The target was casein kinase II subunit alpha.

Target sequence: NSQRPKEYWDYEALDIEWGEQDGYEVLRKVGKGKYSEVFEGLRTGSEERCVIKILKPVRKKKIKREIKILQNLYGGPNIIKLLDVVRDDDSKTPSLIFEYVNNTDFRVLYPTLSDYDIRYYIFELLKALDFSHSRGIMHRDVKPHNIMIDHEKRQLRLIDWGLAEFYHPRMEYNVRVASRLVPQALEVGCH

Starting nanobody sequence: QVQLQESGGGLVQPGGSLRLSCAASGFTFSKRVMYWVRQAPEKGLEWVSTITRTGSLIYYKESVKGRFTVSRDNAKNTLYLQMNSLKPEDAAQYYCATLLSPFSFLGFGYRGQGTQVTVSS

Predicted starting complex, target first:
């Protein structure tokens, strides 16, 4: 990562190529956070589903950081794919367009998982984290809310890279974070 | 200009049924995602249901799921809401809506004058 060119990690220099907002339609709200609201959406004309993350007003560099990280990780195993970046013409509010995942709420899903299922999804999550770390990027917010699972397809995606950072080569992050993620990701069924 | 006209509201007893209609004009109805929203006294606009252009995907607010059915007739430019097993908490002014911008929140799109649903108890 220290061998990568400056443009790889210099997200403040990112020149965002804005897509067309009217290419997407909101269907329903599926989440809300401190920095964003998340909707299930459609690509106009095709009925192809997507996820639309409408960003609340934040500093410009934080938006660029998330976009740059998602671009750098695009195509990685179990990394949510950023498909487009659009903005509202009037308010200039940016939105991120992601691939659709038919997620089951973890509070409903996790109690139903077998020991095999748990091991399967932990392995899938570690694929995403290993890839991210190999690209010099730490997620920094791994928790059940940020792990989307379509159990029917046995598909996992790690989402919400808004707190992610580029890191230095001397960081000890990989060992400590991996050991802490397993209990959090599987802490279910205790009610 | 976009026009939406709701009808079919009225007074019903708890457990009763109503069928709302929404006549649309001034835009290509068959190309728009349509919504039902409602507003009770002392409350803001509340999303009720979404139906895609062809009806291939339909979504409901959790509290009405299983009791309400949205449908559309693109040949007649009409949106419908069948409301069964009505409860006092369903009493509200009901509006059909389409969004002015695809990412506008509720209350920023086109909607009609509404039709009143009252559930007596």
């Amino acid at each position: 990562n220290s061998q990568r060119p400056k443009e790889y990690w210099d997200y403040e220099a990112l020149d965002i190529e804005w897509g067309e907002q009217d290419g997407y339609e909101v269907l329903r709200k599926v989440g809300k956070g401190k920095y964003s609201e998340v909707f299930e959406g459609l690509r106009t004309g095709s009925e192809e589903r997507c996820v639309i993350k409408i960003l609340k007003p934040v500093r410009k560099k934080k938006i660029k950081r998330e976009i740059k990280i998602l671009q750098n990780l695009y195509g990685g195993p179990n990394i949510i794919k950023l498909l487009d970046v659009v903005r509202d013409d009037d308010s200039k509010t940016p939105s991120l367009i992601f691939e659709y995942v038919n997620n089951t709420d973890f509070r409903v899903l996790y109690p139903t998982l077998s020991d095999y299922d748990i091991r399967y999804y932990i392995f899938e999550l570690l694929k995403a984290l290993d890839f991210s770390h190999s690209r010099g990027i730490m997620h920094r917010d791994v928790k059940p809310h940020n792990i989307m699972i379509d159990h029917e397809k046995r598909q996992l995606r790690l989402i919400d890279w808004g707190l992610a950072e580029f890191y230095h080569p001397r960081m000890e992050y990989n060992v400590r974070v991996a050991s802490r993620l397993v209990p959090q990701a599987l802490e279910v069924g205790c009610h | 200009q976009v026009q939406l006209q709701e009808s079919g509201g009225g007074l019903v007893q708890p457990g009763g049924s109503l069928r709302l209609s929404c006549a649309a004009s001034g835009f290509t109805f068959s190309k728009r995602v349509m919504y039902w929203v409602r507003q009770a006294p002392e409350k803001g606009l509340e999303w009720v249901s979404t139906i895609t252009r062809t009806g291939s995907l339909i979504y409901y607010k959790e509290s009405v799921k299983g009791r309400f059915t949205v449908s559309r007739d693109n040949a007649k430019n009409t949106l419908y809401l069948q409301m069964n097993s009505l409860k006092p908490e369903d009493a509200a002014q009901y509006y059909c809506a389409t969004l002015l911008s695809p990412f506008s929140f509720l209350g920023f799109g086109y909607r009609g004058q509404g039709t009143q649903v009252t559930v007596s108890s």

All structures and binding outcomes were predictions from computer-built interfaces, not measurements.

The first variant changed binder Leu57 to Asp in CDR2 (numbered sequentially along the chain). The starting design could not be placed reliably on the target, so the leucine had no assignable partners. The variant ranked worse and was dropped. Its placement was also uncertain, leaving no contacts to explain the result.

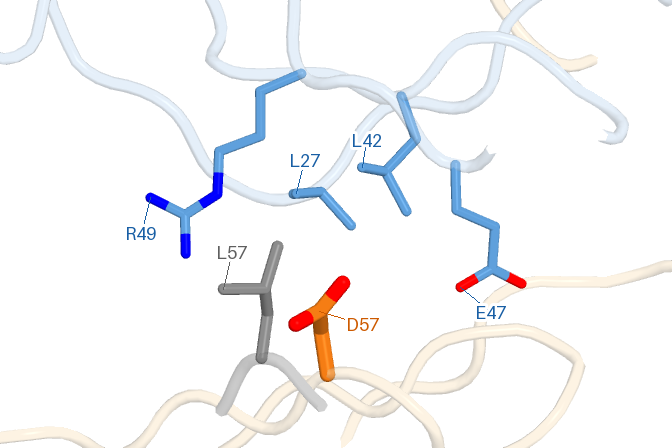
Binder Leu57 (gray) to Asp (orange) is shown with target Leu27, Leu42, Glu47 and Arg49 (blue). Dashes in these pictures mark polar contacts in a single prediction; the description keeps to bonds found in a majority of the models.

In CDR1, Val33 to Ile likewise replaced a residue with no dependable contacts. The calculation favored this variant, which became the incumbent. The nanobody now adopted a defined position, with Ile33 against target Glu25. The extra carbon may have improved the fit along the nonpolar stem of the glutamate.

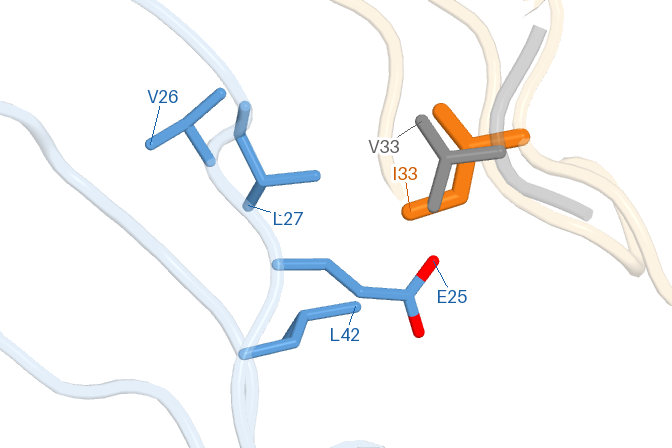
Binder Val33 to Ile is shown with target Glu25, Val26, Leu27 and Leu42.

Phe105 to Asp exchanged a CDR3 ring that rested on target Val26, Arg28 and Phe39 for a short acid. The replacement was predicted to be harmless, but was not kept. Asp105 had no persistent partner, and binder Phe103 left target Tyr24 and Ser95. Binder Leu106, however, settled against target Phe39, perhaps offsetting the losses.

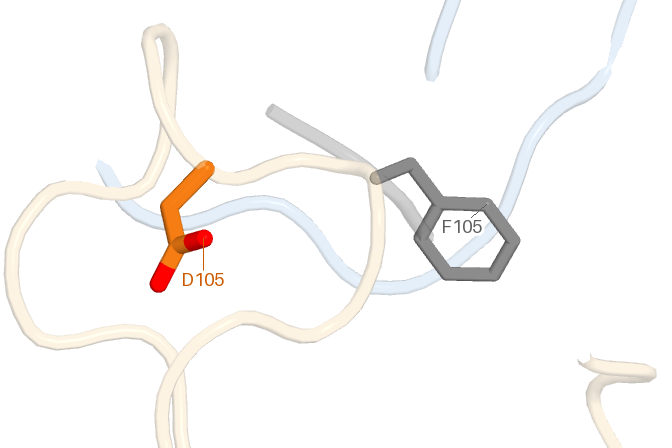
Binder Phe105 to Asp is shown with the old binder overlaid on the new pose and no target residue near enough to draw.

Tyr59 to Glu altered a CDR2 residue that lay against target Leu27, Arg28 and Glu40 and hydrogen-bonded to Glu40. The calculation strongly disfavored it, and the incumbent stood. The model could no longer position the nanobody with confidence. Losing the ring's packing surface while bringing a negative charge toward target Glu40 was the likely cause.

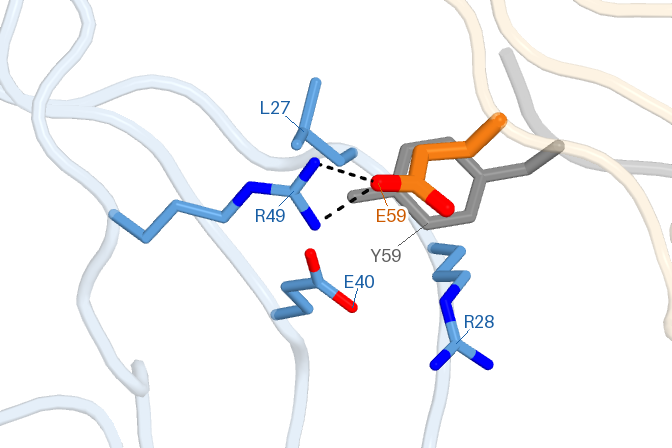
Binder Tyr59 to Glu appears with target Leu27, Arg28, Glu40 and Arg49.

Also in CDR2, Thr54 to Asp replaced a residue that only grazed target Glu47. This variant ranked higher and was carried forward. Asp54 itself made no lasting contact, but binder Arg53 gained a salt bridge to target Glu47 as binder Ser56 lost its hydrogen bond there. The benefit was probably indirect, with the aspartate helping to orient the neighboring arginine.

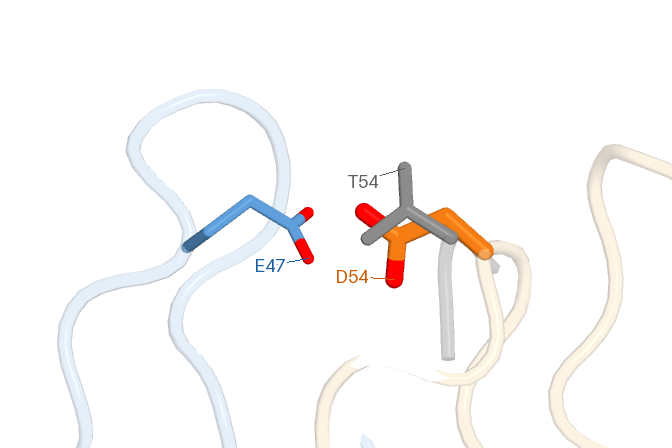
Binder Thr54 to Asp is shown beside target Glu47.

Phe103 to Tyr added a hydroxyl to a CDR3 ring that touched target Gln21, Tyr24, Ile52, Ile54, Val86 and Ser95. Expected to be a stronger binder, the variant became the incumbent. Tyr103 lay against target Ile54, Arg87, Asp88 and Thr93, and hydrogen-bonded to Ser95 and the Thr93 backbone. The hydroxyl apparently secured the ring in a more polar spot, through bonds that phenylalanine's side chain could not form.

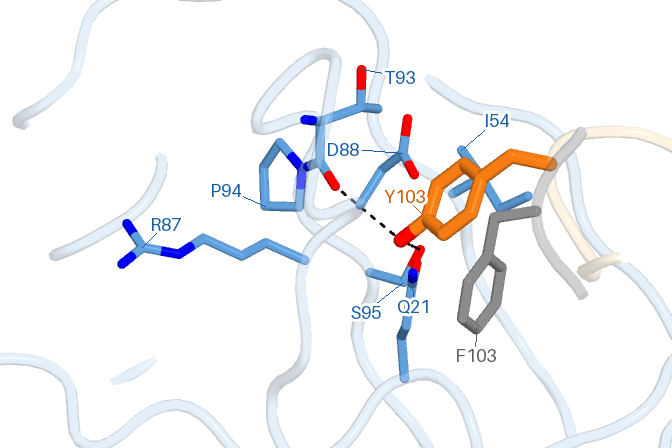
Binder Phe103 to Tyr appears with target Ile54, Arg87, Asp88, Thr93 and Ser95.

The adjacent replacement, Pro102 to Ile, involved a residue in faint contact with target Gln21, Tyr24, Val26 and Ile54. It was predicted to be helpful and was retained. Ile102 packed against target Tyr24, Glu25, Val26 and Ile52, suggesting that the larger, branched side chain reached a mostly hydrophobic surface that proline had left poorly covered.

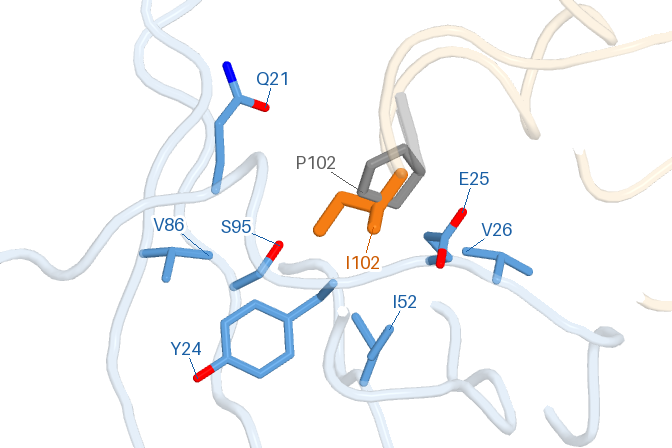
Binder Pro102 to Ile is shown among target Tyr24, Glu25, Val26 and Ile52.

One variant combined Arg32 to Tyr in CDR1 with Leu100 to Pro, Leu106 to Gly and Gly107 to Ser in CDR3. Leu106 had brushed target Glu37 and Phe39, while the others had no regular partners. The combination ranked better, and all four replacements were kept. None of the new residues consistently touched the target, although binder Phe105 gained packing against target Arg28. A change in loop shape may have been responsible, but no single replacement could be credited.

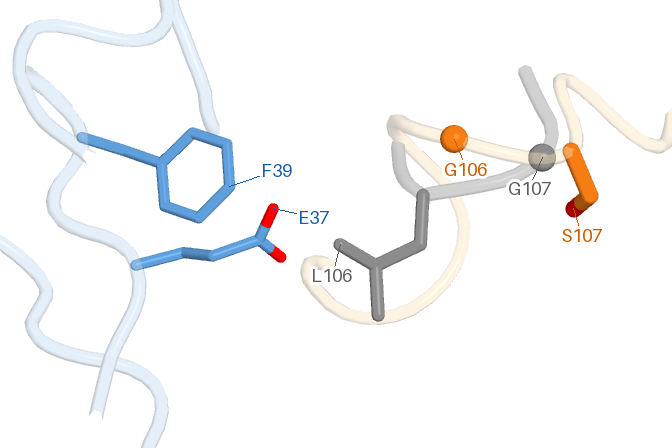
Binder Leu106 to Gly and Gly107 to Ser are shown with target Glu37 and Phe39.

Tyr59 to Met replaced the ring that covered target Leu27, Arg28 and Glu40 and by now hydrogen-bonded to both Glu40 and Arg49. The variant ranked about level with the incumbent, so tyrosine stayed. Met59 preserved the packing without the hydrogen bonds. Binder Leu57 and Ile102 gained contact with target Arg49 and Ile54, respectively, while binder Asp54 approached the like charge of target Glu47. Set beside the glutamate result, this suggested that uncharged bulk mattered more here than the hydroxyl.

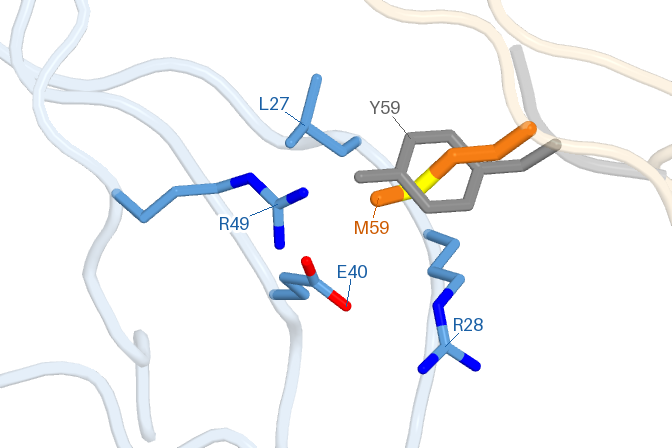
Binder Tyr59 to Met appears with target Leu27, Arg28, Glu40 and Arg49.

Tyr35 to Arg changed a CDR1 residue that hydrogen-bonded to the backbone of target Val26. The variant was expected to be a much weaker binder and was discarded. Arg35 bonded to the same backbone, so the contacts did not explain the decline. Placing a flexible, charged side chain in a sheltered site may have been costly.

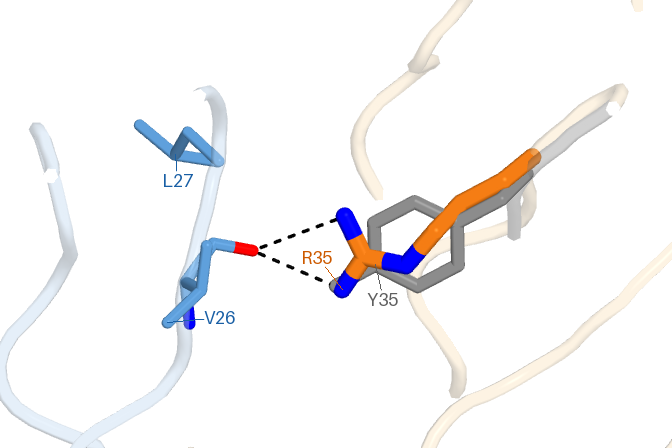
Binder Tyr35 to Arg is shown with target Val26 and Leu27.

Tyr103 to Leu replaced a residue that touched target Gln21, Ile54, Arg87, Asp88 and Thr93, with hydrogen bonds to Ser95 and the backbones of Asp88 and Thr93. The calculation showed no clear preference, and the incumbent remained. Leu103 lost those bonds but still met target Ile54, Asp88 and Thr93. New packing by binder Ile102 on target Gln21 and Ile54, and by binder Leu57 on target Arg49, possibly compensated.

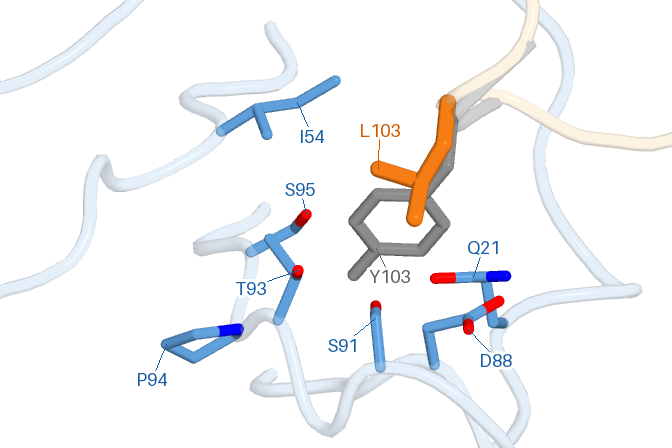
Binder Tyr103 to Leu appears with target Ile54, Asp88, Thr93 and Ser95.

In CDR2, Thr50 to Ile altered a residue that both touched target Leu27 and hydrogen-bonded to its backbone. The replacement was predicted to be very harmful and was rejected. Ile50 lost those interactions and leaned on target Arg28, which in turn lost contact with binder framework residue Trp47. The larger side chain, lacking a hydroxyl, probably left a backbone group unsatisfied and crowded its neighbors.

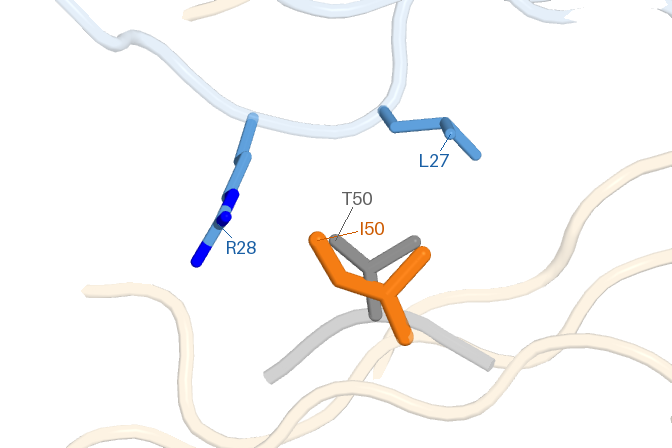
Binder Thr50 to Ile is shown with target Leu27 and Arg28.

Phe105 to Tyr put a hydroxyl on the ring lying against target Val26, Arg28 and Phe39. The ranking hardly moved, and phenylalanine was kept. Tyr105 retained target Val26 and Phe39 and traded Arg28 for Lys29, while binder Ile102 reached target Ile54. As with aspartate earlier, the result pointed to a tolerant position.

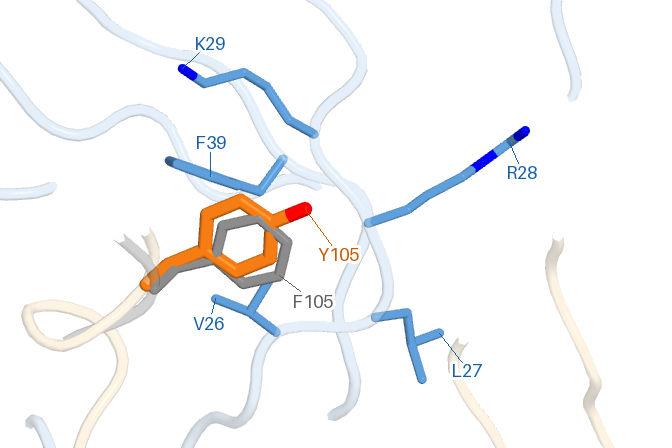
Binder Phe105 to Tyr appears with target Val26, Arg28, Lys29 and Phe39.

Gly55 to Ser added a small side chain at a CDR2 position with no stable target contact. It was predicted to be neutral and was not adopted. Binder Leu57 gained contact with target Arg49, but Ser55 found no partner, presumably because it lay outside the interface.

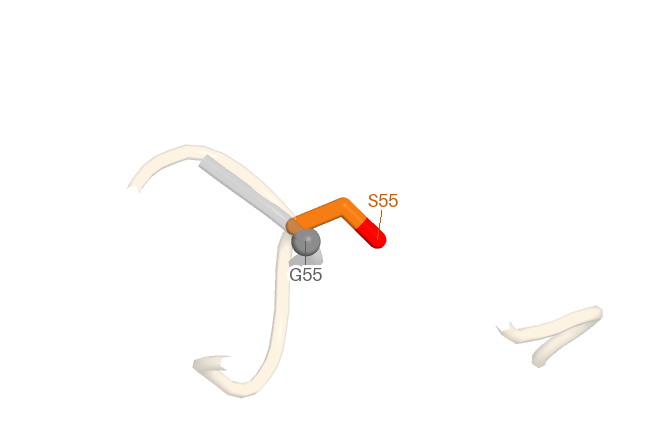
Binder Gly55 to Ser is shown with no target residue close enough to draw.

Ile102 to Leu moved the branch point of a side chain packed against target Tyr24, Glu25, Val26 and Ile52. This variant ranked about the same, leaving isoleucine in place. Leu102 touched target Tyr24 and Ile54, and binder Arg53 and Leu57 gained packing on target Glu47 and Arg49, respectively. The hydrophobic patch seemed to accept either shape.

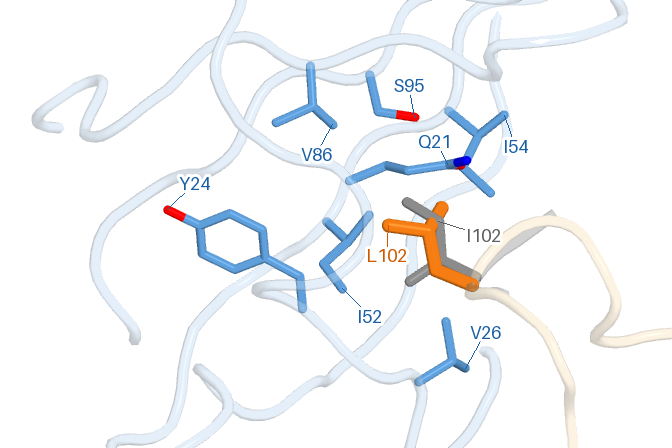
Binder Ile102 to Leu is shown among target Tyr24, Val26, Ile52 and Ile54.

Arg53 to Tyr replaced the CDR2 residue that formed salt bridges with target Glu25 and Glu47. The calculation neither favored nor disfavored it, and arginine remained. Tyr53 lay against target Glu25, Leu42 and Gly45, hydrogen-bonding to Glu25 and the Gly45 backbone. Binder Ile33 reached target Leu42, and binder Ser56 hydrogen-bonded to target Glu47, although binder Asp54 also drew near that acid. The added packing and hydrogen bonds plausibly balanced the lost charge pairing.

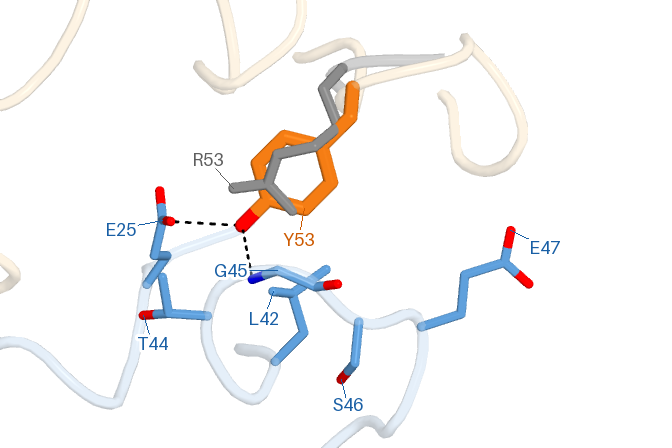
Binder Arg53 to Tyr appears with target Glu25, Leu42, Gly45 and Glu47.

The best design overall carried Arg32 to Tyr, Val33 to Ile, Thr54 to Asp, Leu100 to Pro, Pro102 to Ile, Phe103 to Tyr, Leu106 to Gly and Gly107 to Ser. It ranked far higher than the starting nanobody, and its interface was predicted with confidence.

Final nanobody sequence: QVQLQESGGGLVQPGGSLRLSCAASGFTFSKYIMYWVRQAPEKGLEWVSTITRDGSLIYYKESVKGRFTVSRDNAKNTLYLQMNSLKPEDAAQYYCATLPSIYSFGSFGYRGQGTQVTVSS

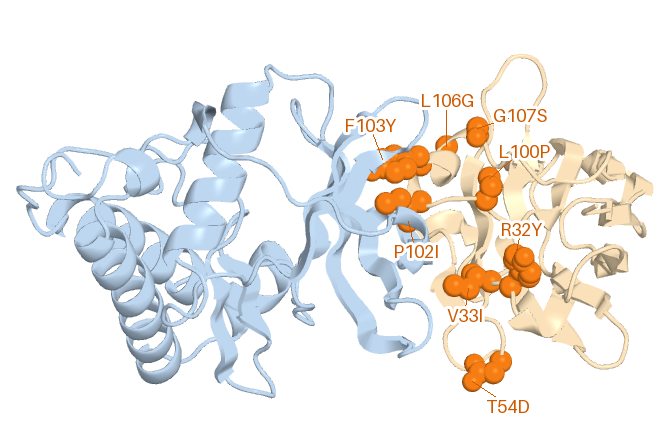
The whole final complex is shown with the target in pale blue, the binder in pale orange and side chains that differ from the start as orange spheres.

Taken together, the predictions favored a binder that covered the target strand from Tyr24 to Arg28 and hydrogen-bonded to its backbone. The most sensitive binder positions were Tyr35 and Thr50, where neutral hydroxyl-bearing residues supplied those bonds, and position 59, where an uncharged packing residue, tyrosine or methionine, sat beside target Glu40. The calculation also favored isoleucine at binder position 33, a branched hydrophobic residue at 102, tyrosine or leucine at 103, and Asp54 next to an arginine or tyrosine at 53 that engaged target Glu25. Binder positions 55 and 105 tolerated the replacements tried. The predictions argued against an acid at binder position 59 and, with less structural support, at 57, against arginine at 35, and against a bulkier nonpolar residue at 50 that disturbed the packing of binder Trp47 on target Arg28.